# Side-chain requirements of a minibinder against SpoIIID

The target was the sporulation transcriptional regulator SpoIIID from Bacillota.

Target sequence: MQNYIRKRAVKVGQYIVRTSATVRQAAEVFGISKSTVHKDVTERLPRINKQLAEQVKEVLNKNKAERHLRGGEATRQKYMAQHPS

Starting binder sequence: SMLKRIKAGLQTNADIVMDITKALNESKDDSEAMRLAKKIIVPILAVLYKSLIHTEFAIDEQEERERNQ

Modelled complex:
């Protein structure tokens, strides 16, 4: 295994870092499952390029945090709509 | 070589596609028109990027075959 899988893991990682893509978005782009993307960047990529793997982790953590904040915003707006004065 | 020059052009195009994707993903424009434009344009960019990367991999394979002659 295989030069292709090593190259794919690097390209997936580069795509995420350069574009701020989510795991779902990267999976669609590369035509692979979300679990394969996750394995590529968390298990395979650190063995190939540890610095890139850390950059990917930072982007994915930031994306997750932003999704959480958006969820809190939506909940707040729903609450205010239910309790008009 | 010709394959190396073609591969370099593919890599430049992939960088451009990624830069445009980043700009759209990071845009602070919350208008409905921008959200719809992202829904249309980002998937097109994704398809283009995929094609560029798979072509680069095919060229890598051809270069390896030529080295092993």
């Amino acid at each position: 295994m295989q030069n292709y899988i090593r190259k794919r893991a690097v390209k997936v990682g580069q795509y995420i870092v350069r574009t701020s893509a989510t795991v779902r978005q990267a999976a669609e782009v590369f035509g692979i499952s979300k679990s394969t993307v996750h394995k590529d960047v968390t298990e395979r990529l650190p063995r190939i390029n540890k610095q890139l793997a850390e950059q990917v982790k930072e982007v994915l953590n930031k994306n997750k945090a932003e999704r959480h904040l958006r969820g809190g915003e939506a909940t707040r707006q729903k609450y205010m709509a239910q309790h008009p004065s | 070589s010709m394959l190396k020059r073609i591969k370099a052009g593919l890599q430049t195009n992939a960088d451009i596609v990624m830069d445009i994707t980043k700009a759209l993903n990071e845009s602070k424009d919350d208008s409905e028109a921008m959200r719809l434009a992202k829904k249309i344009i980002v998937p097109i960019l994704a398809v283009l990027y995929k094609s560029l990367i798979h072509t680069e991999f095919a060229i890598d394979e051809q270069e390896e075959r030529e080295r092993n002659q």

All structures were predicted, and every effect on binding was computed from those models rather than measured.

## The aromatic contacts and their surroundings

The first step, Y49F, removed the hydroxyl from Tyr49, which lay in the binder's second helix against the target's Tyr15, Val29 and Phe30. The predicted effect was unfavorable for binding, and the swap was not kept. Phe49 touched the same residues, although the binder's Glu64 lost a hydrogen bond to the target's Asn3. The local contacts did not explain the decline.

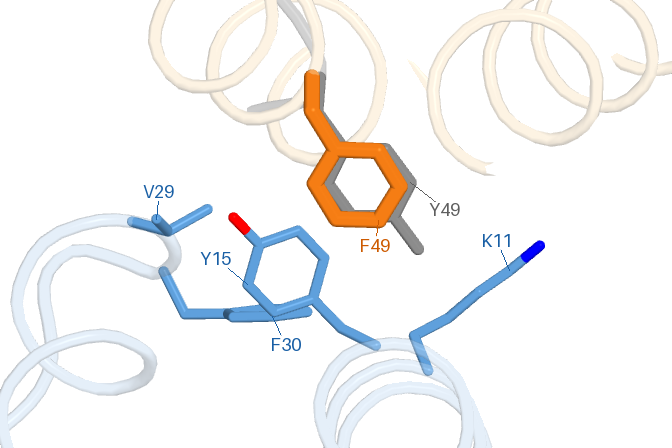
Y49F beside the target's Tyr15, Val29 and Phe30, with the old side chain in gray, the new one in orange and target residues in blue. Dashes in these pictures mark polar contacts in a single prediction; a bond that most other predictions lack is treated as absent in the text.

Further along that helix, F57L replaced a ring that rested on the target's Tyr4, Lys7 and Lys11. Following this swap, the modelled complex showed impaired binding, so Phe57 stayed. Leucine reached the same partners, while the binder's Lys22 came away from the target's Arg18. In this setting, the smaller side chain may have covered the patch less fully.

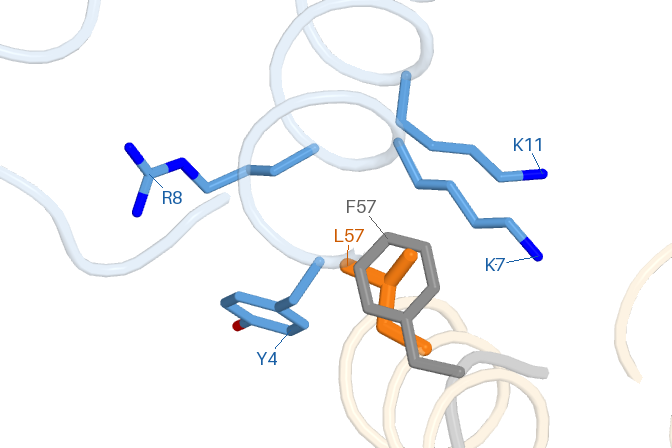
F57L with the target's Tyr4, Lys7, Arg8 and Lys11.

T55V altered a second-helix threonine that had no persistent contact with the target. Modelled in the complex, the variant seemed no different as a binder and was set aside. Val55 also lacked a steady partner. Elsewhere, gains and losses may have cancelled: the binder's Val42 met the target's Glu28 and Val29, Lys22 replaced Glu26 in bonding to the target's Ser20, and Phe57 left the target's Tyr4.

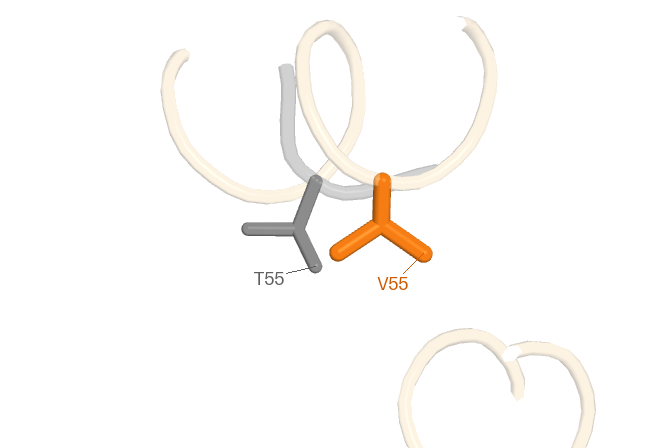
T55V, with the old binder laid onto the new pose and no target residue near enough to draw.

In the first helix, D19F replaced an aspartate that formed a salt bridge with the target's Arg18. The swap left the predicted interaction essentially undisturbed and was not adopted. Phe19 found no lasting contact. The bridge therefore appeared dispensable, perhaps because the binder's Asp15 still paired with the same arginine.

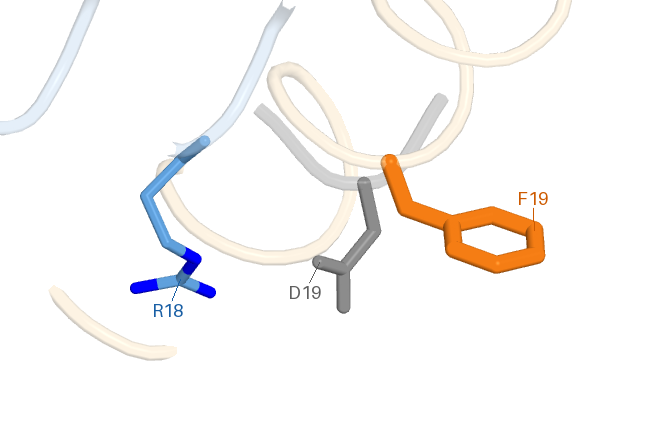
D19F next to the target's Arg18.

Y49W enlarged the ring that sat against the target's Tyr15, Val29 and Phe30. Its computed effect was strongly unfavorable for binding, and Tyr49 was retained. The variant could not be placed reliably on the target, so its contacts were unknown. The broad indole may have been too bulky for the site.

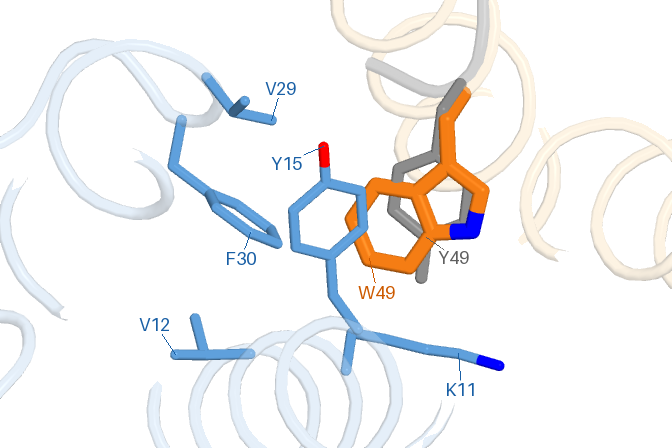
Y49W among the target's Lys11, Val12, Tyr15, Val29 and Phe30.

T21Y put an aromatic ring in the first helix, where threonine had touched the target's Thr19. Following this swap, predicted binding was severely impaired, and the variant was discarded. No dependable arrangement of the complex emerged. A large, rigid ring plausibly could not fit where the helix ran close to the target.

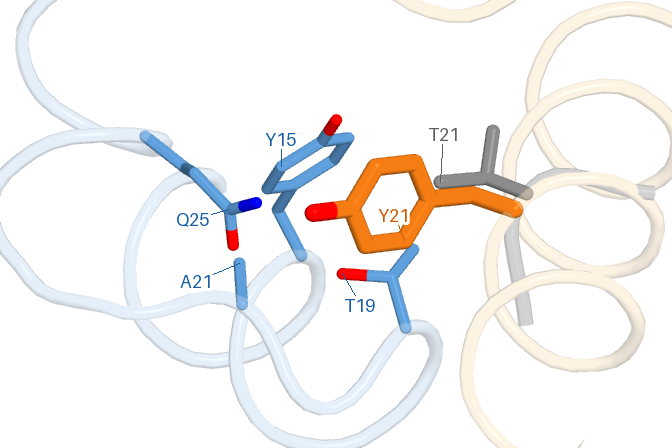
T21Y laid onto the earlier pose, with the target's Tyr15, Thr19, Ala21 and Gln25.

Y49V exchanged the tyrosine spanning the target's Tyr15, Val29 and Phe30 for a short, branched residue. In the model, this variant seemed a much weaker binder and was dropped. Val49 reached only Tyr15, which suggested that it was too short to cover the hydrophobic surface of Val29 and Phe30.

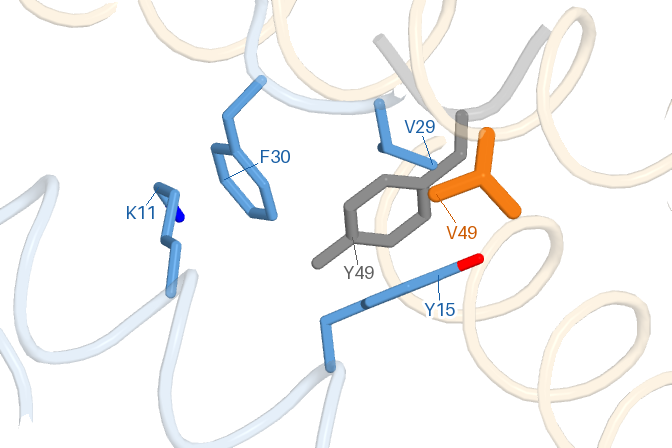
Y49V facing the target's Lys11, Tyr15, Val29 and Phe30.

M18Q introduced an amide where the first helix's methionine lay across the target's Tyr15, Arg18 and Thr19. Due to this swap, the predicted interaction was undermined, and Met18 remained. Gln18 kept those neighbours, and the binder's Asn25 gained a hydrogen bond to the target's Gln25. However, the binder's Asp60 stopped packing against the target's Lys7, and Glu64 lost its bond to the target's Asn3. A polar amide is costlier to strip of water than a thioether and probably suited this site less well.

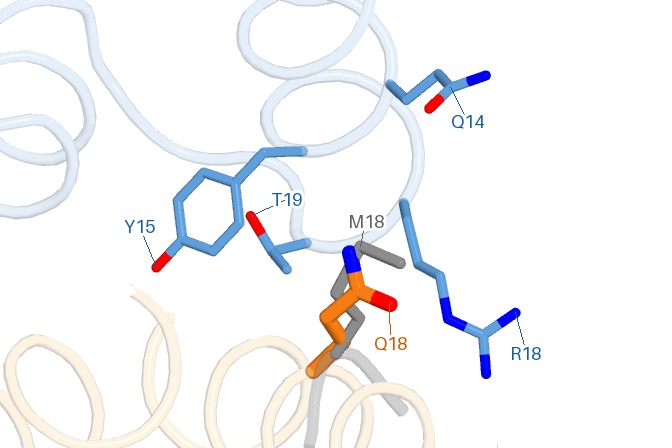
M18Q with the target's Gln14, Tyr15, Arg18 and Thr19.

## The salt bridges and adjacent packing

The next step combined D15P, T21S, Y49R and E56R. The binder's Asp15 and Glu56 had formed salt bridges with the target's Arg18 and Lys11, respectively, while Thr21 had touched the target's Thr19 and Tyr49 its hydrophobic patch. The predicted effect was highly unfavorable for binding, and the set was rejected. Without a trustworthy pose, no single cause could be assigned. Proline may have disturbed the helix, and Arg56 may have repelled the target's Lys11.

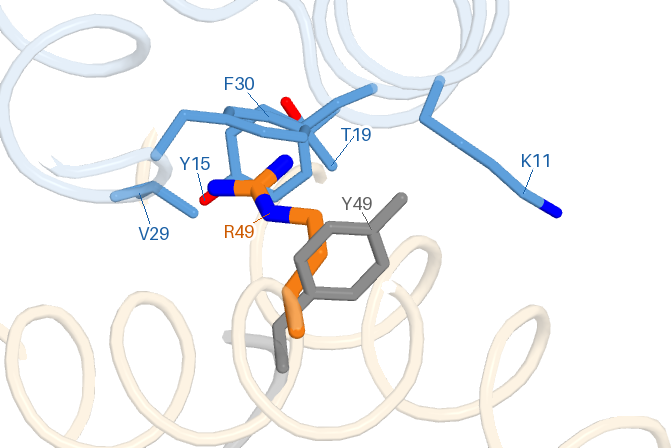
Y49R laid onto the earlier pose, near the target's Lys11, Tyr15, Val29 and Phe30.

D19N, A46Y, E56K and F57Y were then made together. The binder's Asp19 and Glu56 had paired with the target's Arg18 and Lys11; Ala46 had touched the target's Val29, and Phe57 its Tyr4, Lys7 and Lys11. Following these swaps, the modelled complex showed greatly impaired binding, leaving the starting sequence as the best design so far. The binder's placement was uncertain. Charge reversal at position 56 and crowding at position 46 were possible causes, though neither was tested alone.

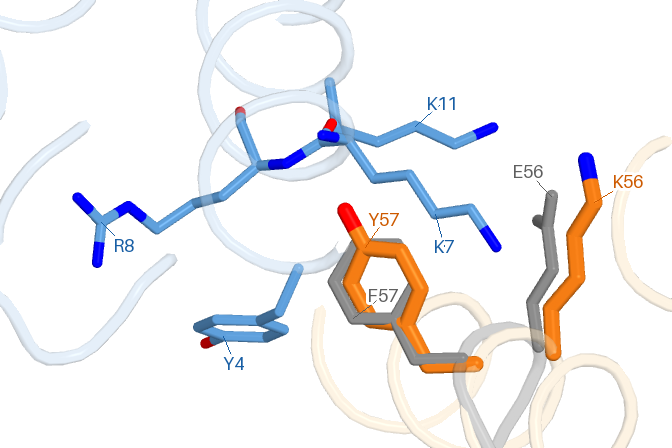
F57Y and E56K laid onto the earlier pose, with the target's Tyr4, Lys7, Arg8 and Lys11.

## The surface around the target's Phe30

K50I replaced a second-helix lysine that only grazed the target's Val29, Phe30 and Gly31. Modelled with the target, the variant seemed a far stronger binder and became the best design so far. Ile50 settled against Phe30, although the binder's Glu64 lost its hydrogen bond to the target's Asn3. A compact hydrophobic group probably suited the aromatic ring better than a flexible, charged one.

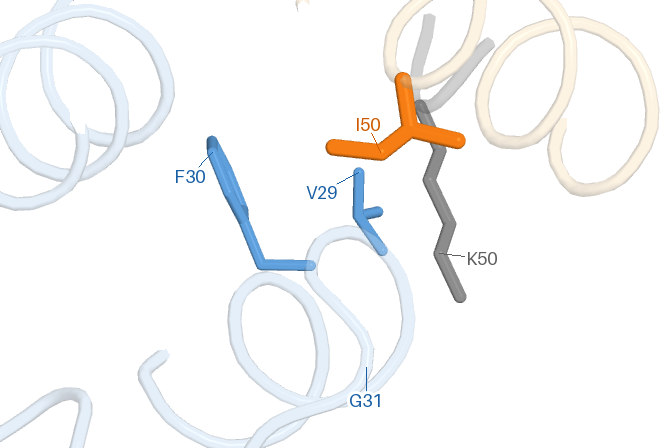
K50I beside the target's Val29, Phe30 and Gly31.

With Ile50 in place, the following step added M18V, D19Q, Y49V and F57Y. The binder's Met18 had covered the target's Tyr15, Arg18 and Thr19, with Asp19 bridging to that arginine. Tyr49 had lain on the target's Tyr15 and Phe30, and Phe57 on its Tyr4, Lys7 and Lys11. Due to these swaps, the computed interaction was badly undermined, and none was kept.

The binder shifted, leaving Val18 on the target's Arg18 alone, Val49 on its Tyr15 alone, and Gln19 and Tyr57 without stable partners. The binder's Asn25 and Ala46 gained contacts, but Ile53 and Glu56 parted from the target's Lys11. Shortening two central side chains may have contributed to unseating the helices.

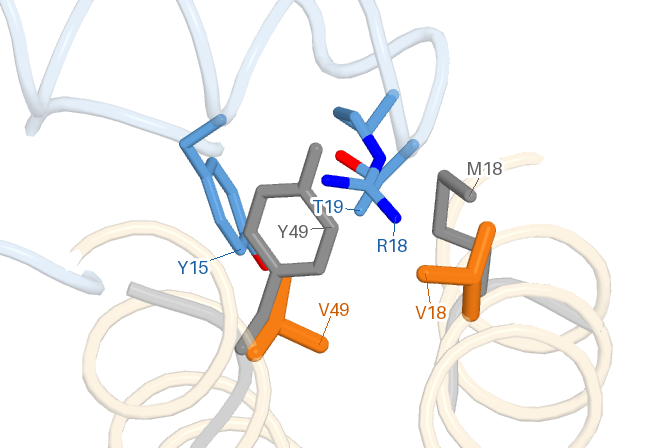
Y49V and M18V, with the old binder laid onto the new pose beside the target's Tyr15, Arg18 and Thr19.

## The flanks at the target's Lys11 and Arg18

Another step joined D15E, K22E, I53V and E56M. The binder's Asp15 had paired with the target's Arg18, Lys22 had rested on the target's Thr19, and Ile53 and Glu56 had both engaged the target's Lys11. The predicted effect was strongly unfavorable for binding, and the combination was abandoned. The model gave no reliable pose. Losing the acid at position 56 while trimming its neighbour might have loosened the hold on Lys11, but the swaps could not be separated.

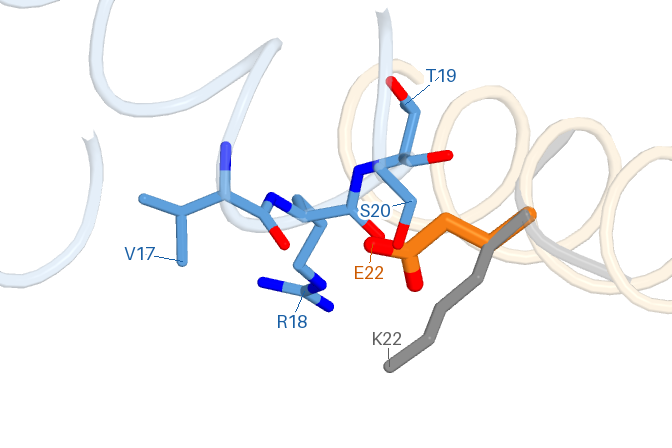
K22E laid onto the earlier pose, with the target's Val17, Arg18, Thr19 and Ser20.

F57M substituted a flexible chain for the ring lying on the target's Tyr4, Lys7 and Lys11. Following this swap, the complex showed impaired binding in the prediction, and Phe57 was retained. Met57 touched Tyr4 and Lys7 but missed Lys11, so reduced coverage was a likely cause.

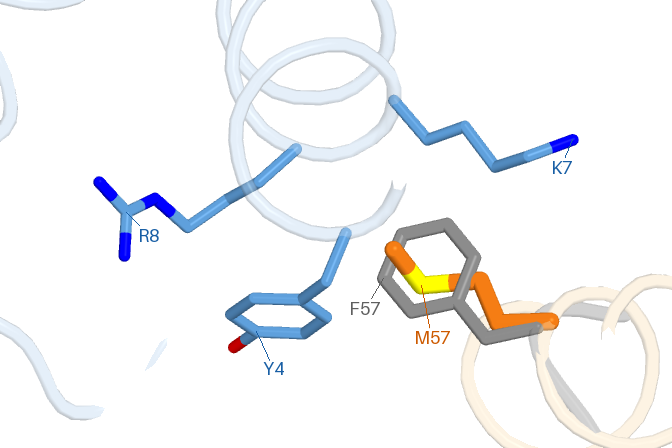
F57M, with the old binder laid onto the new pose near the target's Tyr4, Lys7 and Arg8.

K22R preserved the positive charge of a first-helix residue that leaned on the target's Thr19. The modelled variant seemed about equal as a binder and was not carried forward. Arg22 reached the target's Arg18 as well as Thr19, but the proximity of like charges may have offset the extra packing.

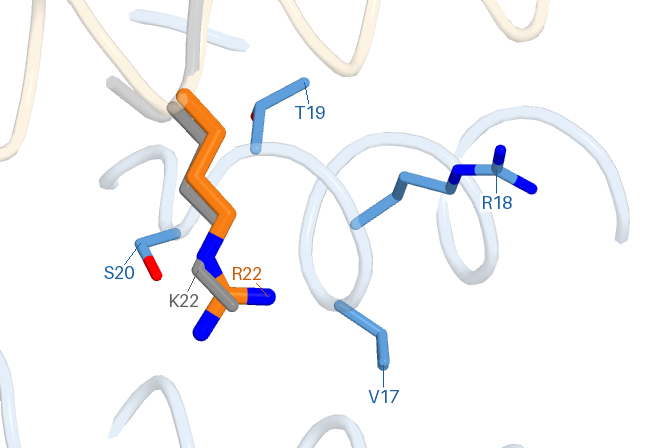
K22R alongside the target's Val17, Arg18, Thr19 and Ser20.

## The target's helix from Asn3 to Tyr15

I16T, T21Q, Y49I and F57L changed both binder helices at once. Ile16 had lacked a regular partner, whereas Thr21 had touched the target's Thr19, Tyr49 its Tyr15 and Phe30, and Phe57 its Tyr4, Lys7 and Lys11. Due to these swaps, the predicted interaction was reinforced, and all four joined K50I in the best design so far.

Thr16 still had no steady contact, but Gln21 lay against the target's Tyr15 and hydrogen-bonded to it. Ile49 met the target's Lys11 and Phe30, and Leu57 its Asn3, Tyr4 and Lys7. The binder's Val42, Leu52 and Ile53 gained contacts with the target's Glu28, Lys11 and Tyr4, respectively, while Ile50 left the target's Phe30. No swap could be credited individually. Because F57L had been unfavorable alone, the gain may have reflected a joint repacking, or the other swaps may have outweighed its cost.

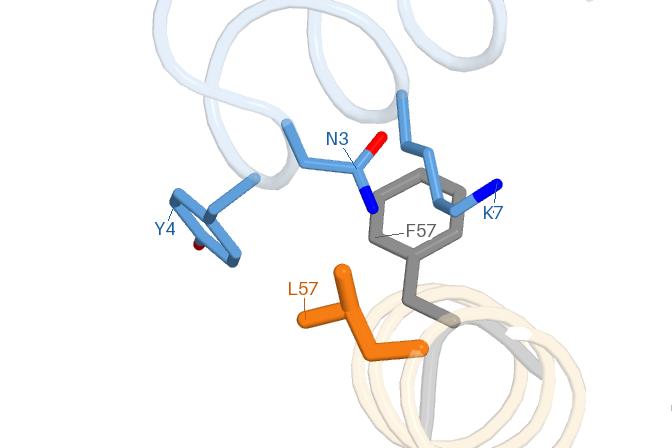
F57L, with the old binder laid onto the new pose beside the target's Asn3, Tyr4 and Lys7.

I53W enlarged a second-helix residue nestled among the target's Tyr4, Arg8 and Lys11. The computed effect was very unfavorable for binding, so Ile53 stayed. Trp53 kept those partners and added the target's Lys7, and the binder's Asn25 and Glu26 gained hydrogen bonds. However, the binder's Ile49 and Leu52 lost the target's Lys11, and Glu56 came off its Lys7. The indole apparently made room for itself at the expense of neighbouring packing.

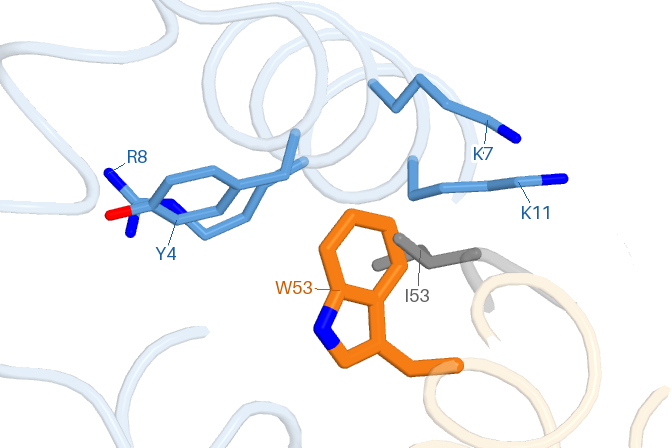
I53W among the target's Tyr4, Lys7, Arg8 and Lys11.

M18F, D19V, I53Q and L57A were applied together. The binder's Met18 had spanned the target's Tyr15, Arg18 and Thr19, and Asp19 had paired with that arginine. Ile53 had touched the target's Tyr4, Arg8 and Lys11, and Leu57 its Asn3, Tyr4 and Lys7. Following these swaps, predicted binding was severely impaired, and the set was discarded. No credible pose was obtained. Added bulk at position 18 and lost hydrophobic surface at positions 53 and 57 could each have contributed.

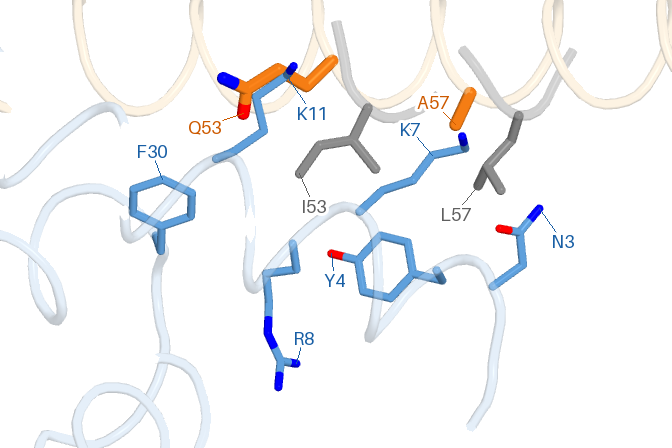
I53Q and L57A laid onto the earlier pose, near the target's Asn3, Tyr4, Lys7, Arg8 and Lys11.

## The interface as a whole

The best design overall carried I16T, T21Q, Y49I, K50I and F57L. It was predicted to bind far better than the starting design, and its interface was modelled with confidence.

Final binder sequence: SMLKRIKAGLQTNADTVMDIQKALNESKDDSEAMRLAKKIIVPILAVLIISLIHTELAIDEQEERERNQ

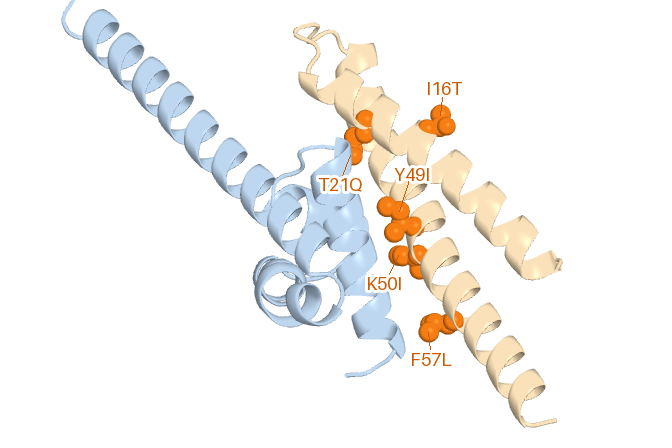
The final complex, with the target in pale blue, the binder in pale orange and side chains that differ from the start as orange spheres.

The predictions favored hydrophobic packing along the target's helix from Tyr4 to Tyr15 and across its Val29 and Phe30, bordered by acidic binder residues. In the binder's first helix, this meant methionine at position 18 and, within the successful combination, a hydrogen-bonding glutamine at 21. In the second, aliphatic side chains at 42, 49, 52, 53 and 57 carried the packing. Isoleucine in place of lysine at 50 gave the only gain from a single swap, although its direct contact did not persist. The binder's Asp15, Glu56 and Asp60 complemented the target's Arg18, Lys11 and Lys7, whereas positions 19, 22 and 55 tolerated the single swaps tried.

The predictions disfavored tryptophan at binder positions 49 and 53, tyrosine at 21, valine at 49 and glutamine at 18, as well as every combination that removed the acid at 56. Positions 49 and 57 appeared to depend on context: each lone replacement of their original rings weakened predicted binding, yet isoleucine and leucine were accommodated there when several positions changed together.